# Design review: a minibinder against CopC

The binder covers a stretch of β-sheet and adjoining loops on the copper resistance protein CopC from Burkholderiaceae. This surface presents a phenylalanine and a methionine among small, polar and charged side chains.

Target sequence: MNAHFKKSLVSLTAAIAIAPAIAFAHGKLESAEPAPGSTVSSVTSPLRMTFNEELEPAFSTARVTDAKGSAVSTEKAKVDSANPRSLTLGVPKLAVGTYSVDWAVMTHDGHKTKGKYNFTVK

Starting binder, 64 residues in three helices: ENFSPRLKERLKRIIKEEDMDFEKFYEYMLDVIRPDIDANPKYAEEAERMFRKIYDSLMRDINQ

Here is the predicted structure of the unmutated complex.
Amino acid sequence: MNAHFKKSLVSLTAAIAIAPAIAFAHGKLESAEPAPGSTVSSVTSPLRMTFNEELEPAFSTARVTDAKGSAVSTEKAKVDSANPRSLTLGVPKLAVGTYSVDWAVMTHDGHKTKGKYNFTVK
Amino acid sequence: ENFSPRLKERLKRIIKEEDMDFEKFYEYMLDVIRPDIDANPKYAEEAERMFRKIYDSLMRDINQ
């Protein structure tokens, strides 16, 4: 379904090629903390996902799961009212392991996008 | 109800162009709440009530 967006979300190095292509702006994930595919020693709550467009708060959310597929988020994701391109997600202290983030967002002009990425706590 | 005017106009356009009843509208919007439902299935009932209120409001505007 979203193979075009999945390629963009999986490959952070492709972000350079996308930046000048305004005609293809579709609520794309530009960055996250922790970064997609990264390995980190600790995670500061909340997780932050930043998009190329402002998000509709009522229709934008995410969750994080551990390697067993169990949800680890402490509350629903929310759009940061001070930075409406950013979606934040509260998490507890995360144990060593690999985590999956699933997100779905809607922009002010009604574009729906979704994606998935991983990060690892060592 | 607390969404931008541009989104409101686009949703009204989509409802008219696709001849959406509530079930089609809910199915269209479901993707944006999928992570919430996956995290806690109880959110599905809450979301359906919210989307019904939104759909009814949009249809009132369309039928004016």

Nothing here is measured in a lab: structures and outcomes alike are computed predictions. Each candidate applies its swaps to the binder that is the running best, and they carry forward only if it ranks higher.

## 1. S4N/D36Q

For S4N/D36Q, the predicted outcome is a large loss of affinity. Binder S4 hydrogen-bonds to target E56 and H108, while binder D36 hydrogen-bonds to target T61 and forms a salt bridge with K76. Longer side chains may spoil that geometry, though the candidate has no reliable pose to inspect.

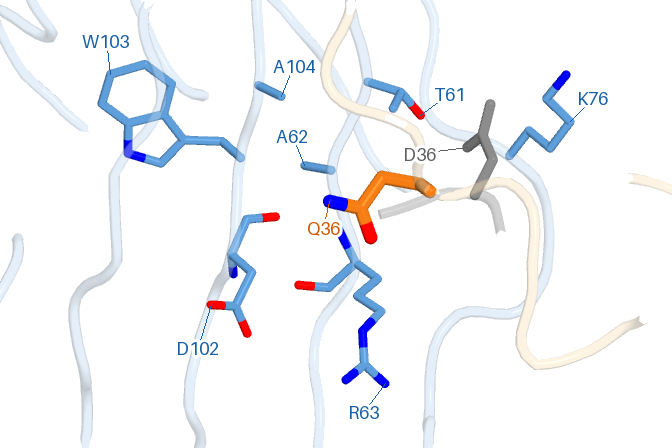
D36Q overlaid on the earlier pose, with the old side chain gray, the new one orange and target residues, including T61 and K76, blue. Throughout, dashed lines are the polar contacts of just the one model drawn; the text follows the consensus of the predictions, so the two can differ.

## 2. R6A/P35S

In predicted binding, R6A/P35S is a long step backward from the running best. Binder R6 only grazes target H108, whereas binder P35 rests on target T61, A62, R63, W103 and A104. Losing proline's nonpolar ring seems the likelier cause, but neither swap is isolated.

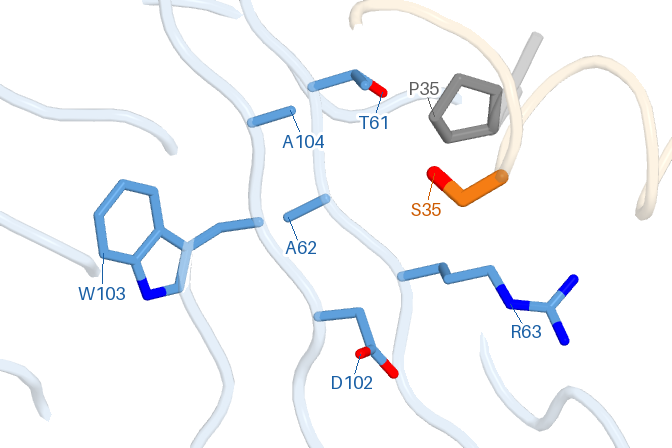
P35S beside target T61, A62 and A104.

## 3. L7F/Y43F

Placed in the running best, L7F/Y43F seems highly unfavorable to modelled binding. Binder L7 lies against target E56, F59 and M106, where an aromatic ring may be too bulky. Binder Y43, against target K76, also loses its hydroxyl, so the blame is uncertain.

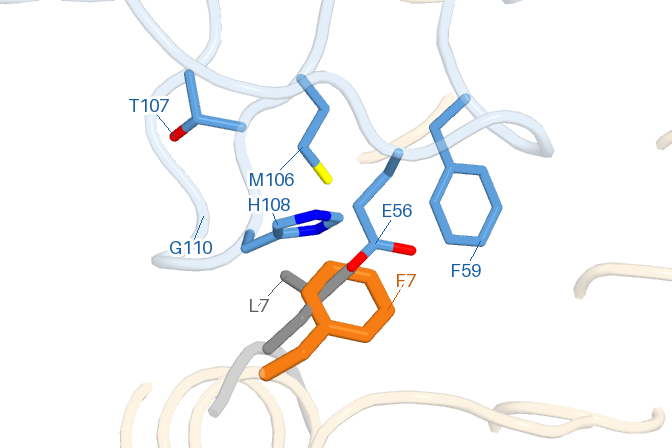
L7F overlaid on the earlier pose, near target E56, F59 and M106.

## 4. F3N/P35M

F3N/P35M appears detrimental to predicted binding. Binder F3 gives up the ring that meets target F59, and a long, flexible methionine replaces the compact proline against the sheet. Either could loosen the packing, and no dependable pose emerges.

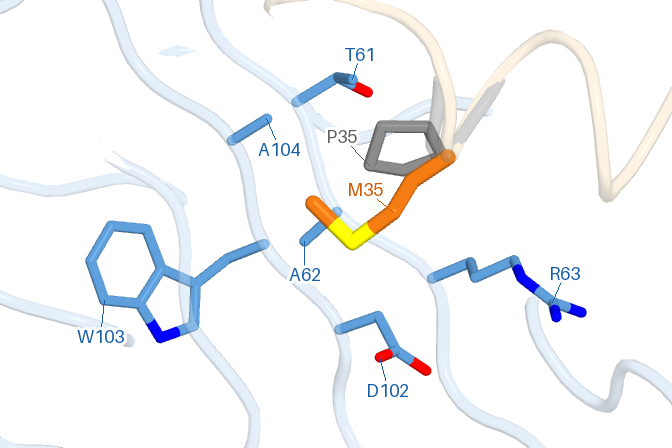
P35M overlaid on the earlier pose, near target T61, R63 and A104.

## 5. R10A/D31H

With R10A/D31H, the prediction is a loss of affinity. Binder R10 hydrogen-bonds to the backbone of target D109, and binder D31 pairs with target K112. Alanine has no side-chain donor and histidine no negative charge, so both links are probably lost.

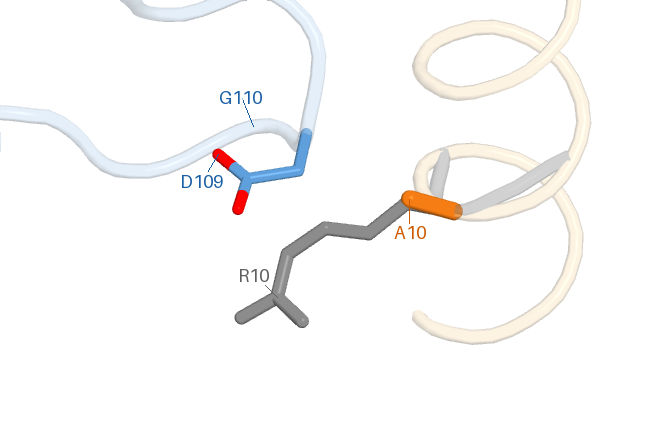
R10A overlaid on the earlier pose, near target D109 and G110.

## 6. F3K/D31Q

In computed binding, F3K/D31Q falls far behind the running best. Lysine puts a charge where binder F3 meets the ring of target F59, and glutamine neutralizes the partner of target K112. Either change could explain why the binder no longer docks convincingly.

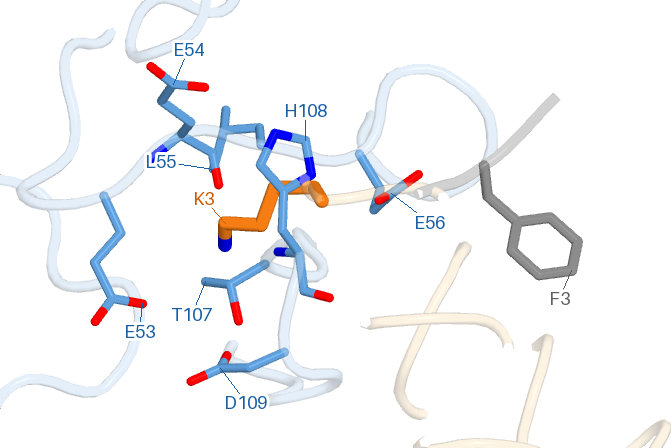
F3K overlaid on the earlier pose, near target E54, E56 and H108.

## 7. E1Q/F3L

It seems that E1Q/F3L is favorable to predicted binding, and both swaps carry forward. Binder position 1 has no lasting target contact before or after, while L3 keeps the contact with target F59. Leucine may fit there more comfortably, but the contacts do not explain the gain.

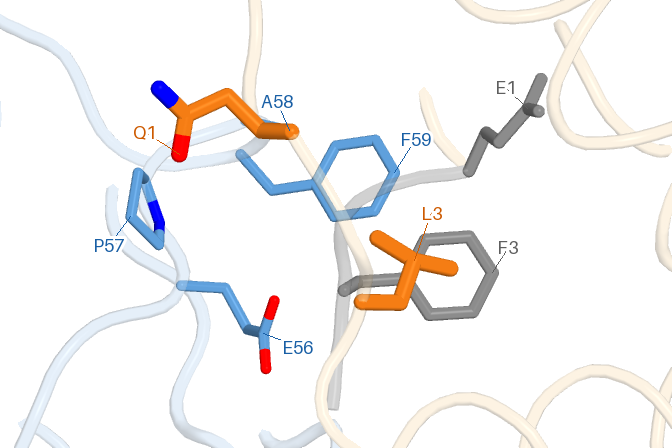
E1Q/F3L with target E56, P57, A58 and F59.

## 8. V32D/P35D

V32D/P35D appears severely detrimental to modelled binding. Binder V32 covers target F59, M106 and K112, with binder P35 on the sheet one helical turn away. Burying carboxylates at these sites would strip them of water, probably with little compensation.

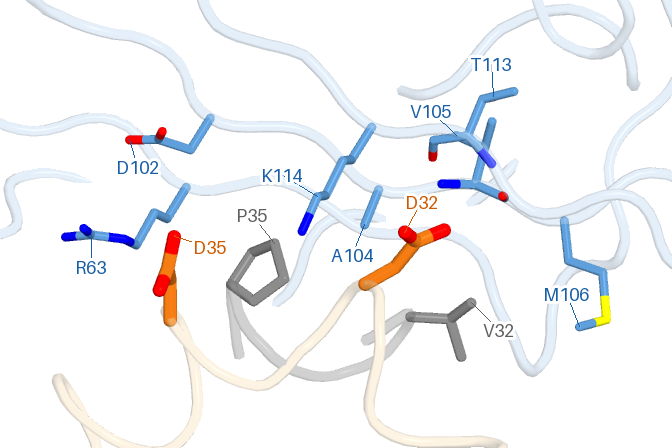
V32D/P35D overlaid on the earlier pose, near target R63, A104 and M106.

## 9. L7Q

For L7Q, the expected outcome is a large drop in affinity, here due to a single swap. Binder L7 touches target F59 and M106, and a long side chain ending in a polar amide plausibly suits those nonpolar neighbors poorly.

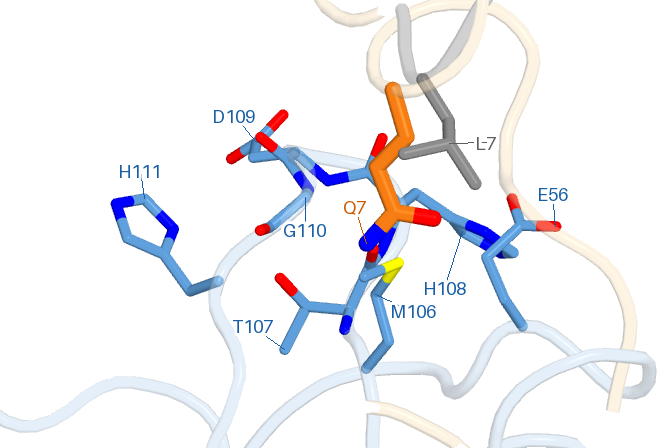
L7Q overlaid on the earlier pose, near target E56, M106 and H108.

## 10. Y28W/P35E

In predicted binding, Y28W/P35E is a major step backward. Binder Y28 lies along target K112 and holds it through a backbone hydrogen bond. Tryptophan could crowd that arrangement, while glutamate brings length and charge to proline's seat on the sheet. Their effects cannot be separated.

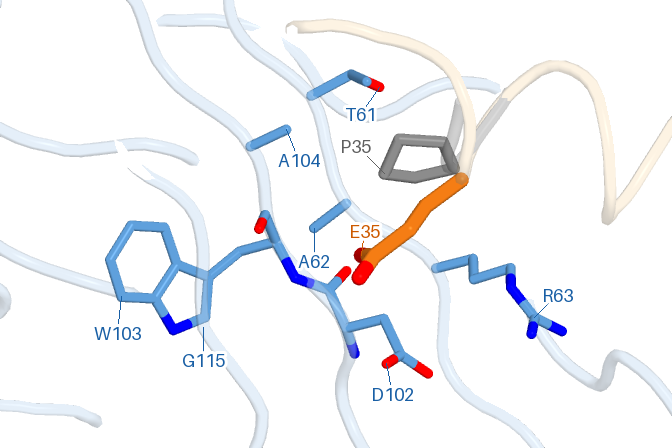
P35E overlaid on the earlier pose, near target T61, R63 and D102.

## 11. D36Y

In the running best, D36Y seems strongly unfavorable to computed binding. Binder D36 hydrogen-bonds to target T61 and sits against K76. Tyrosine is probably too large for that space, and it also removes a negative charge beside the lysine.

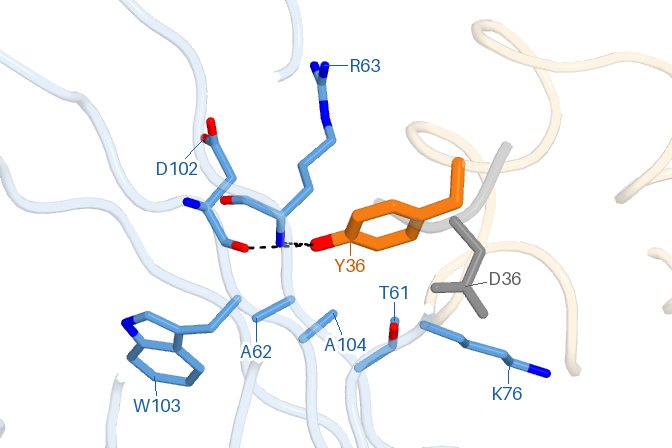
D36Y beside target T61, R63 and K76.

## 12. L7A

L7A appears greatly beneficial to predicted binding and joins the running best. Alanine gives up leucine's contacts with target F59 and M106 but keeps the contact with E56 and the backbone hydrogen bond to H108. Binder L3, R6 and R10 gain contacts with target E56, D109 and H111, respectively.

The smaller side chain may let the first helix settle closer to the target's loops. That apparently outweighs binder V32 leaving target M106 and binder D36 losing its hydrogen bond to target T61.

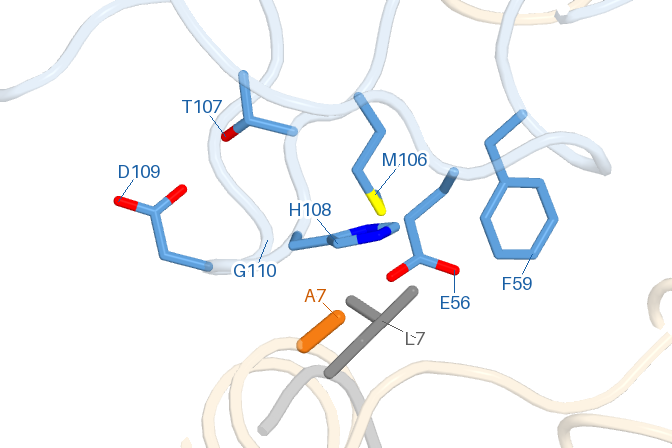
L7A among target E56, F59, M106 and H108.

## 13. P35D/A39Y

For P35D/A39Y, the computed outcome is a steep loss of affinity. Binder P35 and A39 both touch target R63. Aspartate again puts charge against the sheet, which may be damaging enough, so little can be concluded about the tyrosine.

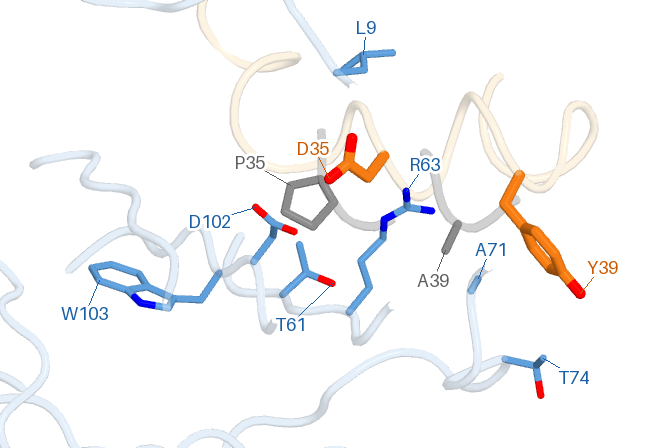
P35D/A39Y beside target T61, R63 and T74.

## 14. R6K/P35D

In modelled binding, R6K/P35D ranks far below the running best. Binder R6 now leans on target D109, and lysine preserves its charge. Suspicion falls mainly on P35D, which accompanies a large setback in each pairing, although it is not tested alone.

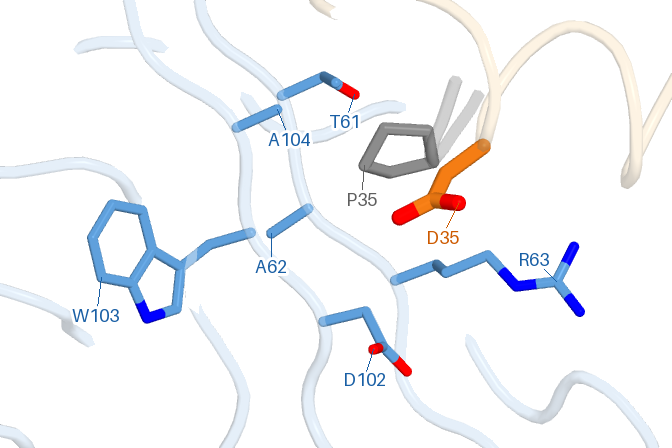
P35D beside target T61, A62 and A104.

## 15. V32I

It seems that V32I is unfavorable to predicted binding. Isoleucine keeps valine's contacts with target F59 and K112 and its backbone hydrogen bond to T61, and also reaches M106. Binder D31 gains a salt bridge to target K114. These added contacts do not explain the loss, though the extra methyl group may strain a close fit.

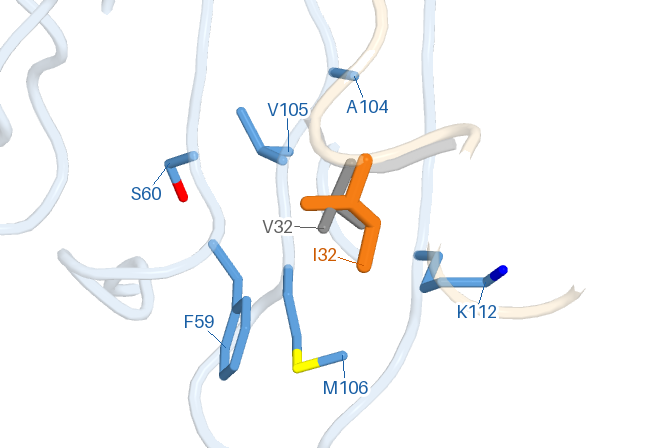
V32I among target F59, M106 and K112.

## 16. D31W/I33H

D31W/I33H appears very harmful to computed binding. In the running best, binder D31 only brushes target A104, K112 and K114, as binder I33 does target T61. Such light contacts explain little, but added bulk, lost charge or disturbed packing within the binder could each contribute.

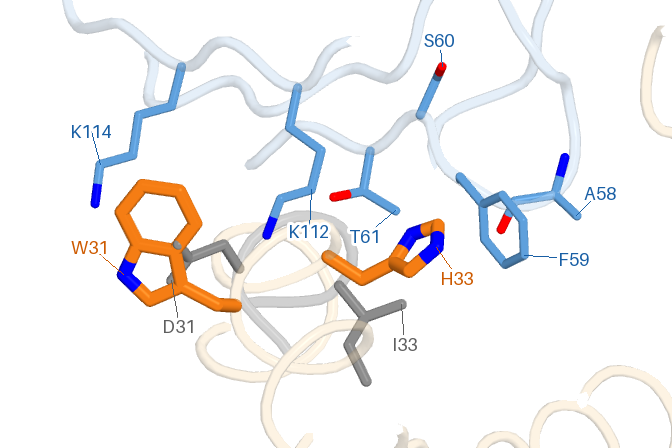
D31W/I33H overlaid on the earlier pose, near target T61, K112 and K114.

## 17. A39L/F51V

For A39L/F51V, the predicted outcome is a gain of affinity, and both swaps carry forward. Where alanine meets only target R63, leucine also reaches T74, E75 and K76, plausibly lying along their nonpolar portions. Binder V51 retains the contact with target F59.

Elsewhere, binder L11 meets target M106 and binder D31 forms salt bridges with target K112 and K114, while binder P35 leaves target W103. Either swap could drive this adjustment.

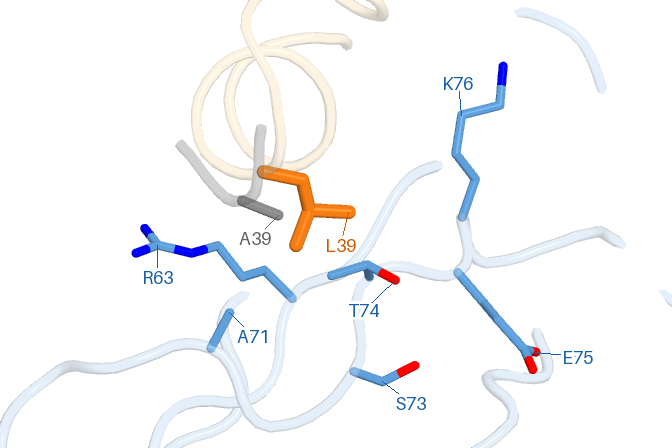
A39L beside target R63, T74, E75 and K76.

## 18. L11G/L39D

In expected binding, L11G/L39D is a large step backward. Glycine removes the binder side chain touching target M106 and may destabilize the first helix. Aspartate replaces the broad packing of binder L39 with a negative charge near target E75. Both may contribute.

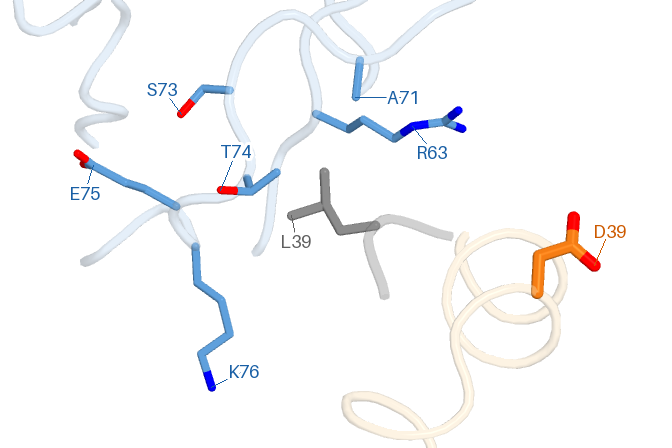
L39D overlaid on the earlier pose, near target R63, E75 and K76.

## 19. D36N/L39R

Added to the running best, D36N/L39R seems unfavorable to modelled binding. Binder N36 still meets target T61 and K76, though without a charge. Binder R39 merely skims target R63, A71, S73 and E75. Lost leucine packing and repulsion from target R63 are plausible causes, but D36N may share the blame.

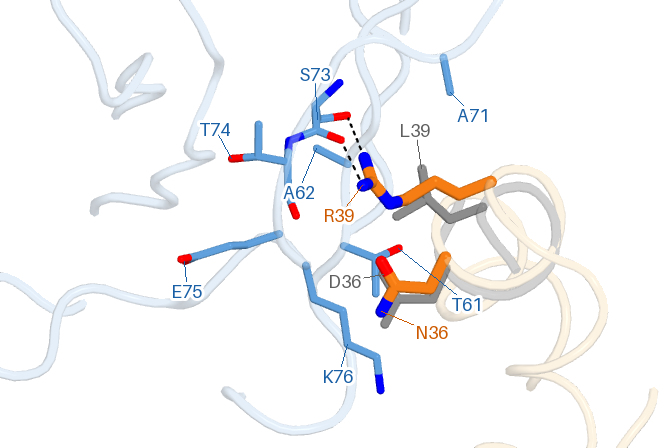
D36N/L39R beside target T61, S73, E75 and K76.

## What this target wants

The best design overall is candidate 17, which carries E1Q/F3L/L7A/A39L/F51V and is predicted to bind far better than the start, with a confidently modelled interface.

Final sequence: QNLSPRAKERLKRIIKEEDMDFEKFYEYMLDVIRPDIDLNPKYAEEAERMVRKIYDSLMRDINQ

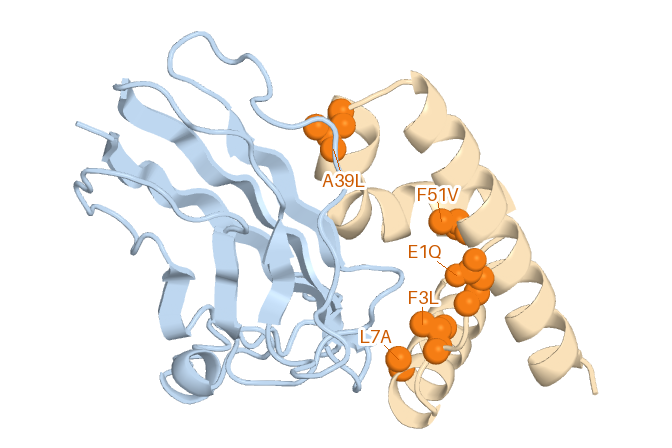
The final complex, with the target pale blue, the binder pale orange and side chains that differ from the start as orange spheres.

The predictions favor nonpolar cover for target F59, supplied by binder L3, M29, V32, I33, M50, V51 and I54, and for target M106, supplied by binder L11 and M29. Size matters within the binder: alanine is preferred at 7, valine over isoleucine at 32, and compact proline at 35. Leucine is favored at 3 and 39, although the evidence there and at 35 comes from paired swaps.

Around this core, the favored design keeps its polar partners. Binder S4 and R10 hydrogen-bond to the target's loops, binder Y28 and D31 engage target K112, and binder D36, Y43 and E46 meet target K76.

The predictions argue against glutamine at binder position 7 and tyrosine at 36 and, less directly, against polar or charged residues at 3, 32, 35 and 39. They favor side chains that fit the available space, even when a larger one would touch more of the target.